# Designing a minibinder against ArsD

The target is the arsenical resistance operon transcriptional repressor ArsD from a Candidatus Bathyarchaeota archaeon.

Target sequence: MKVELILENPMAGGCGCSVSMSDRMALMKQVREQAQVWEKVKKGNKGHEYTRSVLTDQGPEHAKAALEAGSLLPLVFLDSELVHSGSYPSVGVFVDLLNGREQNT

Starting minibinder: PELEPWEKEVFSYEAREAARELIRSLRRRRRGELSEEELEETERMERMFREGYHELTPWIEDPEVRRILDEAYRLVEEAAA

Backbone model:
Amino acid sequence: MKVELILENPMAGGCGCSVSMSDRMALMKQVREQAQVWEKVKKGNKGHEYTRSVLTDQGPEHAKAALEAGSLLPLVFLDSELVHSGSYPSVGVFVDLLNGREQNT
Amino acid sequence: PELEPWEKEVFSYEAREAARELIRSLRRRRRGELSEEELEETERMERMFREGYHELTPWIEDPEVRRILDEAYRLVEEAAA
Repeated sequence: MKVELILENPMAGGCGCSVSMSDRMALMKQVREQAQVWEKVKKGNKGHEYTRSVLTDQGPEHAKAALEAGSLLPLVFLDSELVHSGSYPSVGVFVDLLNGREQNT
Repeated sequence: PELEPWEKEVFSYEAREAARELIRSLRRRRRGELSEEELEETERMERMFREGYHELTPWIEDPEVRRILDEAYRLVEEAAA
């Protein structure tokens, strides 16, 4: 199964200025935690093709379609089907999404 | 854990700026140049840096940024001695 996570670029030009050490540490902590979640999911749920990227103008067509339909980043796709949006899933939420897809109805 | 290129960029930039800001404040404190408000903010920055240093340094691959972080950590420890 293809597991795809698409994120907003934290270095994008909007509110890209960090104004305090607290803001800088929080951003680095967030990026670390999100990377750790992804690694835990991959390690515990082998046998899938995993990709994690930031949104670009070159992004996949299904991501562009989801954004046009009003979905908010982050986006999670399983075999190009949108299954989660609007937040970065925890390990438990990711596992639930994967298990829901792997189980036949 | 391997970082994506965009994650490396975040860590390199933010870690460098945080360490430079802290080093500057610690040096001003040693010279007696900080106001009461600035002393309080410096103590807060020291605490955040000390709590985060060991958690964040494994994620920083740029040797220049690591050098700056090590200097900041050395100054924090020197102030505690």

All structures and binding outcomes here are computed rather than measured.

## 1. E55D

The E55D mutant is predicted to bind about as well as the starting design. On the binder's second helix, E55 forms a salt bridge with the target's R32. The shorter aspartate loses that bridge but stays against R32 and makes a backbone hydrogen bond with it, which may compensate. The starting design remains the current lead.

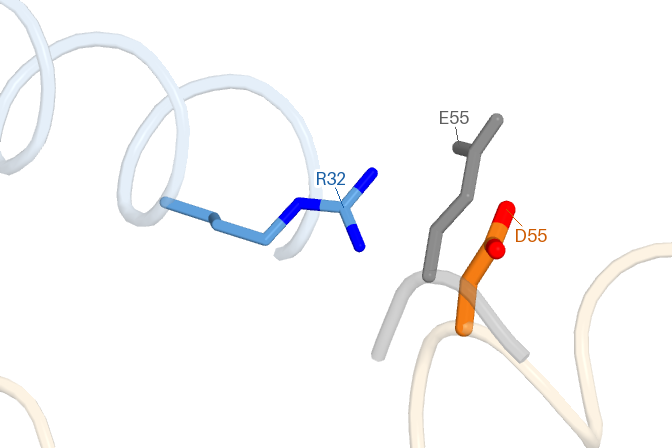
E55D beside the target's R32, with the old side chain in gray, the new one in orange and the target in blue. Here and below, any dashes link polar atoms that lie close in one sampled model; the text goes by what most predictions agree on, which may be fewer bonds.

## 2. M48L

M48L is probably indistinguishable from the current lead in affinity. The methionine, also on the second helix, rests against the target's S22, while leucine reaches both S22 and M21. Elsewhere, the binder's E55 stops packing against target R32. Either hydrophobic side chain seems to serve, and M48 stays.

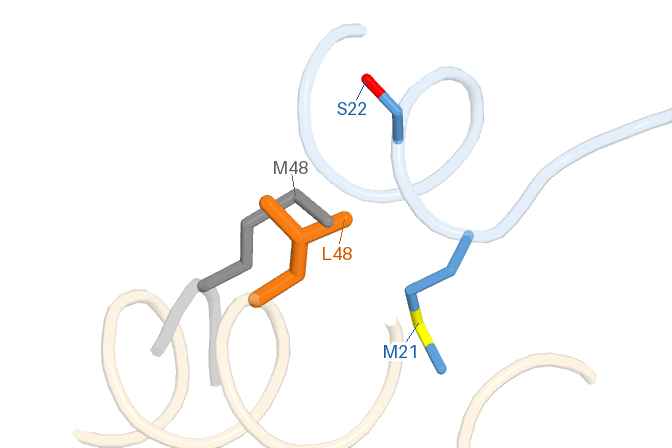
M48L with the target's M21 and S22.

## 3. L3M and L56R

Together, L3M and L56R likely disfavor complex formation. L3 sits in the binder's opening loop and only grazes the target's A35, whereas L56, on the second helix, lies against the target's M25 and M28.

The mutant cannot be placed reliably on the target, so its contacts are unknown. Putting a charged arginine against methionines is a plausible cause, though the two substitutions are not tested separately. Neither is kept.

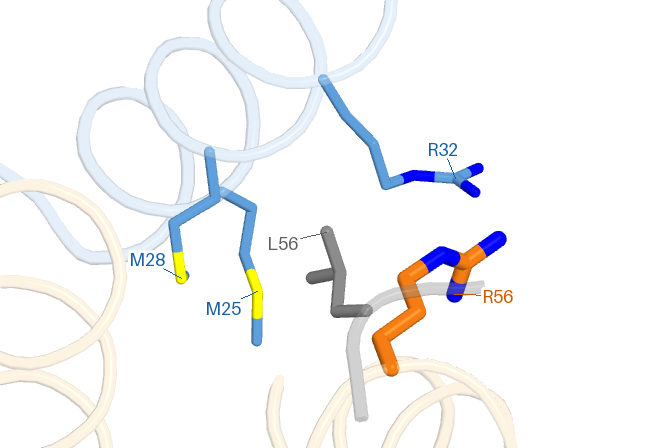
L56R with the target's M25, M28 and R32.

## 4. R30A

Swapping in R30A is expected to leave binding about the same. This position on the binder's first helix has no consistent contact with the target as either arginine or alanine, which probably explains the indifference. The current lead keeps R30.

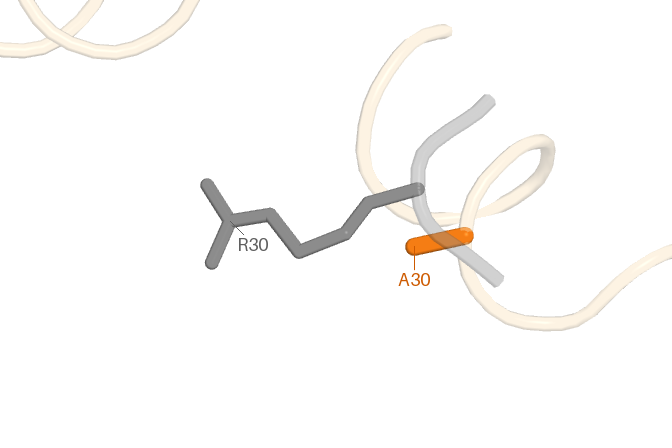
R30A, with no target residue near enough to be drawn.

## 5. F11L

The F11L mutant is predicted to associate with the target more readily than the current lead. On the first helix, F11 nestles against the target's M28, V31 and R32, and leucine meets the same residues. Some packing disappears elsewhere: binder E14 with target R24, binder E55 with target R32, and binder L56 with target M25.

The contacts do not explain the gain. Perhaps a smaller, branched side chain fits this largely greasy surface more comfortably than a flat ring. F11L is carried forward in the current lead.

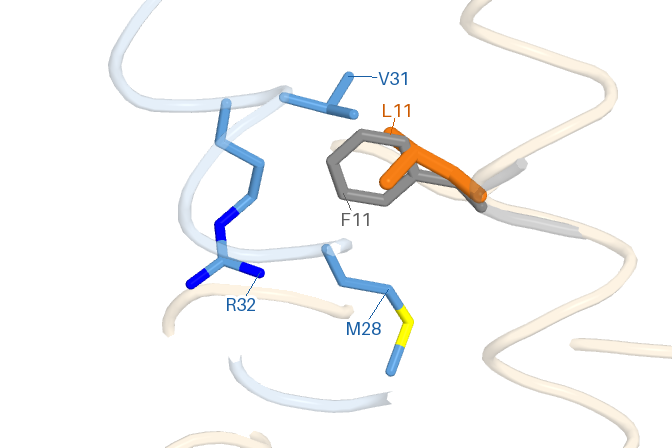
F11L with the target's M28, V31 and R32.

## 6. E4D

With E4D, the binder's predicted hold on the target stays about level. E4, in the opening loop, only brushes R52 on a target strand. Aspartate forms a salt bridge with that arginine, and the binder's E2 comes to rest against the target's E39. An exposed salt bridge competes with water and may be worth little, and bringing two acids together could offset it. E4 stays.

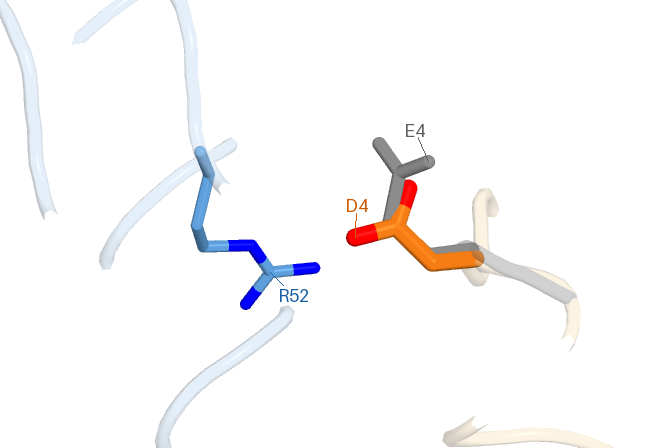
E4D with the target's R52.

## 7. V10E and M45F

Compared with the current lead, the V10E and M45F mutant is probably the weaker binder. V10, on the first helix, sits against the target's M11 and L27; glutamate leaves both and contacts target P10 instead. On the second helix, position 45 meets the target's M21 as either methionine or phenylalanine.

The neighbors shift too. The binder's W6 trades target P10 for S53, and its E7 and L11 both lose target V31. A charge on a hydrophobic patch looks like the likelier culprit, but M45F may contribute. Both substitutions are dropped.

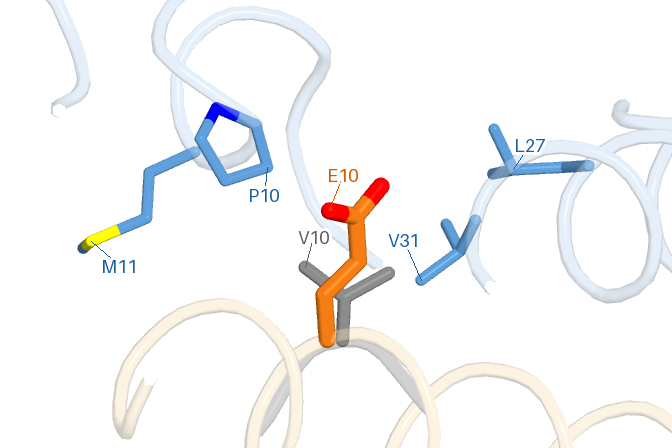
V10E with the target's P10, M11, L27 and V31.

## 8. E17S

E17S probably binds about as tightly as the current lead. E17, on the first helix, lies against the target's R24 without forming a salt bridge, and the small, neutral serine keeps that contact. The negative charge seems to add little, and the current lead is unchanged.

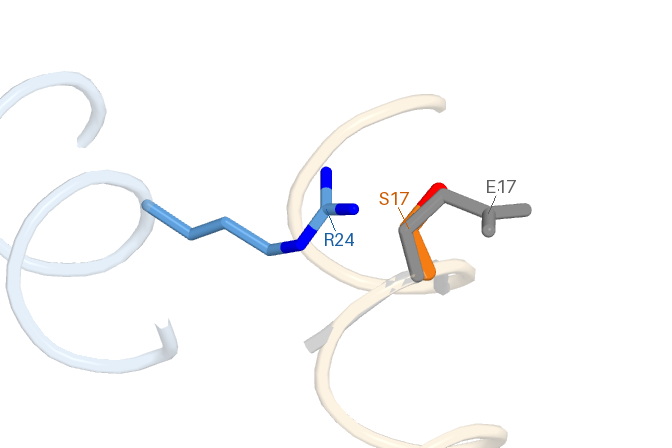
E17S with the target's R24.

## 9. E21Q and E55M

E21Q and E55M together likely leave complex formation unaffected. The binder's E21, on the first helix, skims the target's M21 and R24; glutamine does likewise and also brushes V19. On the second helix, position 55 makes only glancing contact with target R32 before and after. Both acids appear peripheral here, which would explain why removing their charges matters so little. Neither substitution is kept.

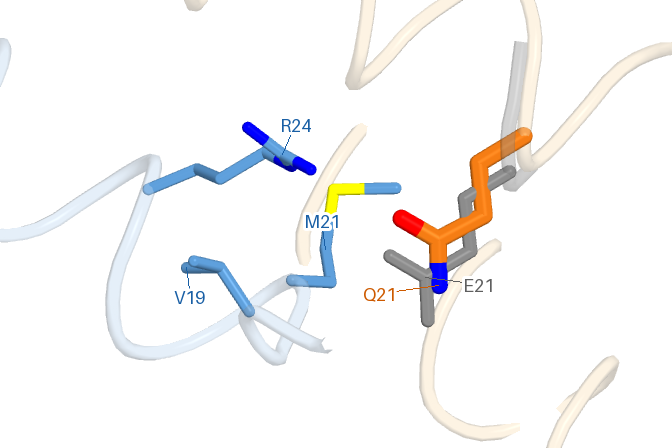
E21Q with the target's V19, M21 and R24.

## 10. E17K

Swapping in E17K should give about the same predicted affinity. Lysine lies against the target's R24 just as glutamate does, despite the reversed charge. Its long, flexible chain may let the charged tip point into water. The current lead keeps E17.

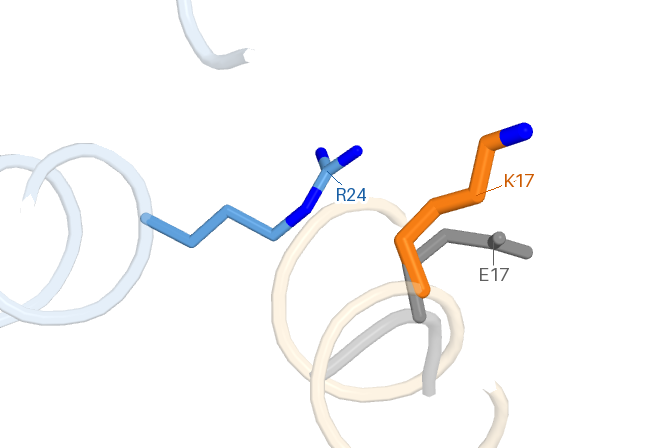
E17K with the target's R24.

## 11. W6G and E7Q

The mutant carrying W6G and E7Q is predicted to associate less readily than the current lead. Near the start of the first helix, W6 spreads its large ring across the target's L7, P10 and V54, while glycine manages only a faint touch on P10. Glutamine at binder position 7 keeps the contact with target V31 but loses the salt bridge to R52.

The binder's loop takes up R52 instead, with a backbone hydrogen bond from E2 and packing and a salt bridge from E4. Losing the tryptophan's hydrophobic surface is a plausible reason for the decline, and glycine also tends to destabilize helices, but the pair does not isolate W6G. Neither substitution goes forward.

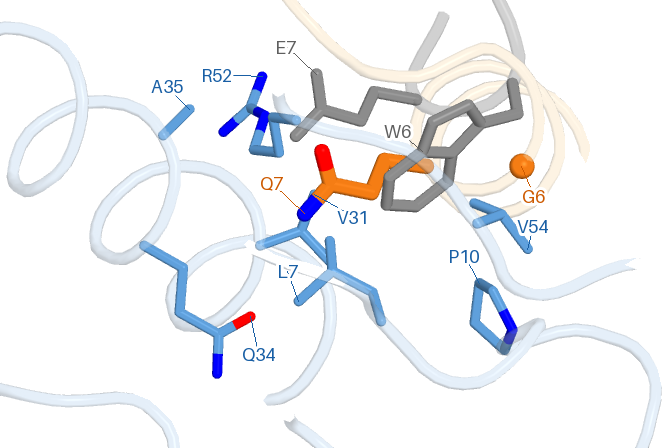
W6G and E7Q with the target's L7, P10, V31, Q34, A35, R52 and V54.

## 12. E17R

With E17R, the binder's modelled grip holds roughly steady. Arginine keeps the contact with the target's R24, now with like charges close together. Since glutamate, serine, lysine and arginine all fare similarly, this position seems largely insensitive to charge and size. E17 stays.

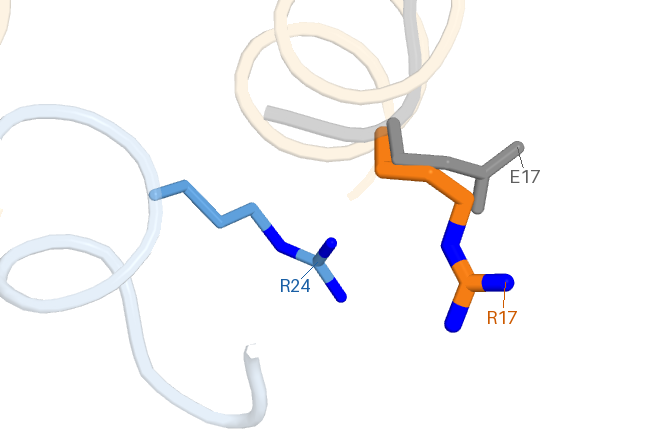
E17R with the target's R24.

## 13. E2Y and E7A

Against the current lead, the E2Y and E7A mutant is predicted to be a much stronger binder. E2, in the opening loop, puts a negative charge near the target's E39, whereas tyrosine is neutral and only brushes it. On the first helix, alanine gives up E7's packing with target V31 and its salt bridge with R52, retaining just a light touch on each.

Meanwhile, the binder's E4 settles against R52 and forms a salt bridge, and its W6 gains contact with R52 as well. Relief of charge repulsion may help, as may the room that a small, helix-friendly alanine leaves around R52. The E4 bridge seems insufficient by itself, since it also appears in the W6G and E7Q mutant. Neither substitution can be credited alone, and both join F11L in the current lead.

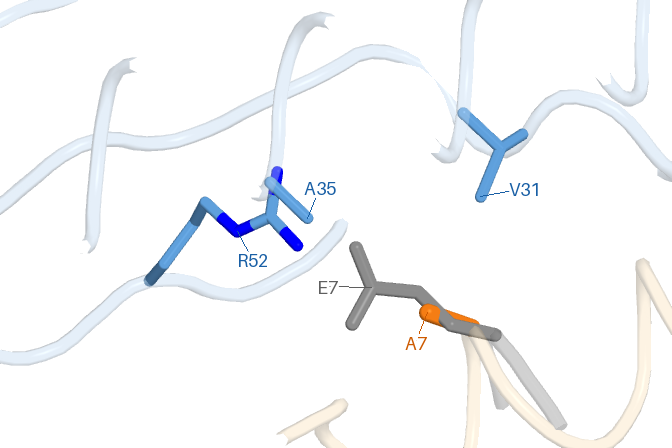
E7A with the target's V31, A35 and R52.

## 14. E55D

On this background, E55D is probably indistinguishable from the current lead in binding. E55 forms a salt bridge with the target's R32, and aspartate keeps only a marginal contact. This time no hydrogen bond replaces the bridge, suggesting that it contributes little. E55 is retained.

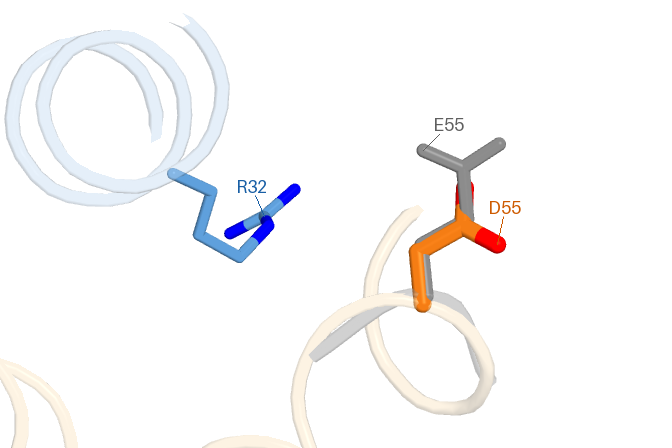
E55D with the target's R32.

## 15. F49Y

F49Y likely makes little difference to complex formation. On the second helix, F49 just reaches the target's M25, and tyrosine does the same. The added hydroxyl finds no new partner on the target, consistent with a position at the rim of the interface. F49 stays.

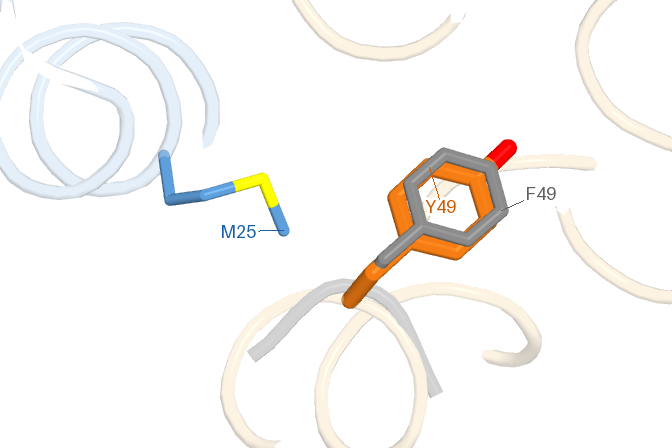
F49Y with the target's M25.

## 16. Y2H

Swapping in Y2H is expected to give an about equally good binder. Tyrosine in the opening loop grazes the target's E39, while histidine grazes both E39 and K42. Neither is acidic or closely engaged, so nothing specific to tyrosine seems to be required. The current lead keeps Y2.

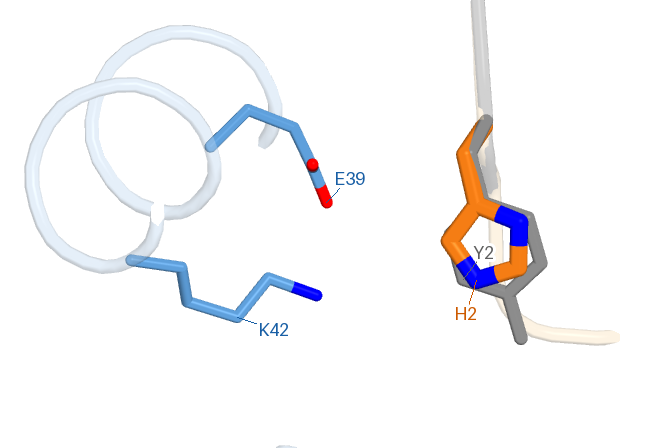
Y2H with the target's E39 and K42.

## What ArsD wants from a binder

The best design overall carries E2Y, E7A and F11L. It has a confidently modelled interface and is predicted to bind far better than the starting design.

Final sequence: PYLEPWAKEVLSYEAREAARELIRSLRRRRRGELSEEELEETERMERMFREGYHELTPWIEDPEVRRILDEAYRLVEEAAA

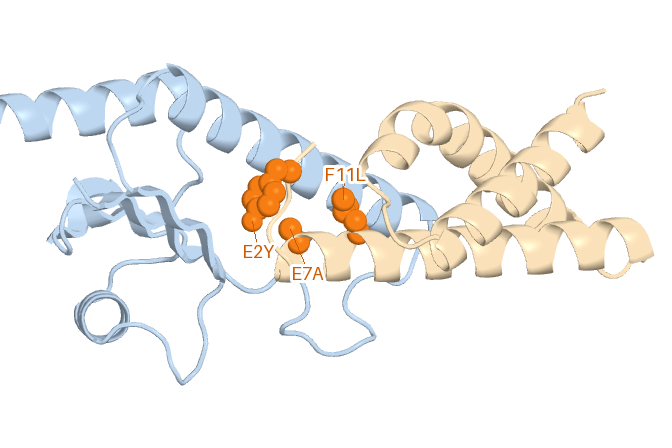
The final complex, with the target in pale blue, the binder in pale orange and the side chains that differ from the start as orange spheres.

The predictions favor a hydrophobic face spanning two binder helices. On the first, the large aromatic W6 covers the target's L7, P10 and R52 to V54. The compact V10 meets target P10, M11 and L27, and position 11, where leucine is favored over phenylalanine, meets target M28 and V31. On the second helix, M45 and M48 cover target M21, with leucine also tolerated at 48, and L56 sits against target M28.

Other contacts appear in the model but are never varied. The binder's Y13 lies against target M11 and hydrogen-bonds to the backbone of C15, its A18 sits by target M21 and R24, and its W59 rests on target R32, A35 and Q36.

Binder acids pair with target arginines: E4 with R52, E14 with R24 and E55 with R32. Aspartate is tolerated at 4, the E55 bridge appears dispensable, and E14 is untested. The predictions also favor a non-acidic residue at binder position 2 together with alanine at 7, while positions 17, 21, 30 and 49 accept the substitutions tried.

The changes to avoid appear to be charges at binder positions 10 and 56 and removal of the W6 side chain, though each is seen only alongside a second substitution. Overall, the predictions favor well-fitting nonpolar side chains on the target's methionine-rich surface, with charges kept to its edges.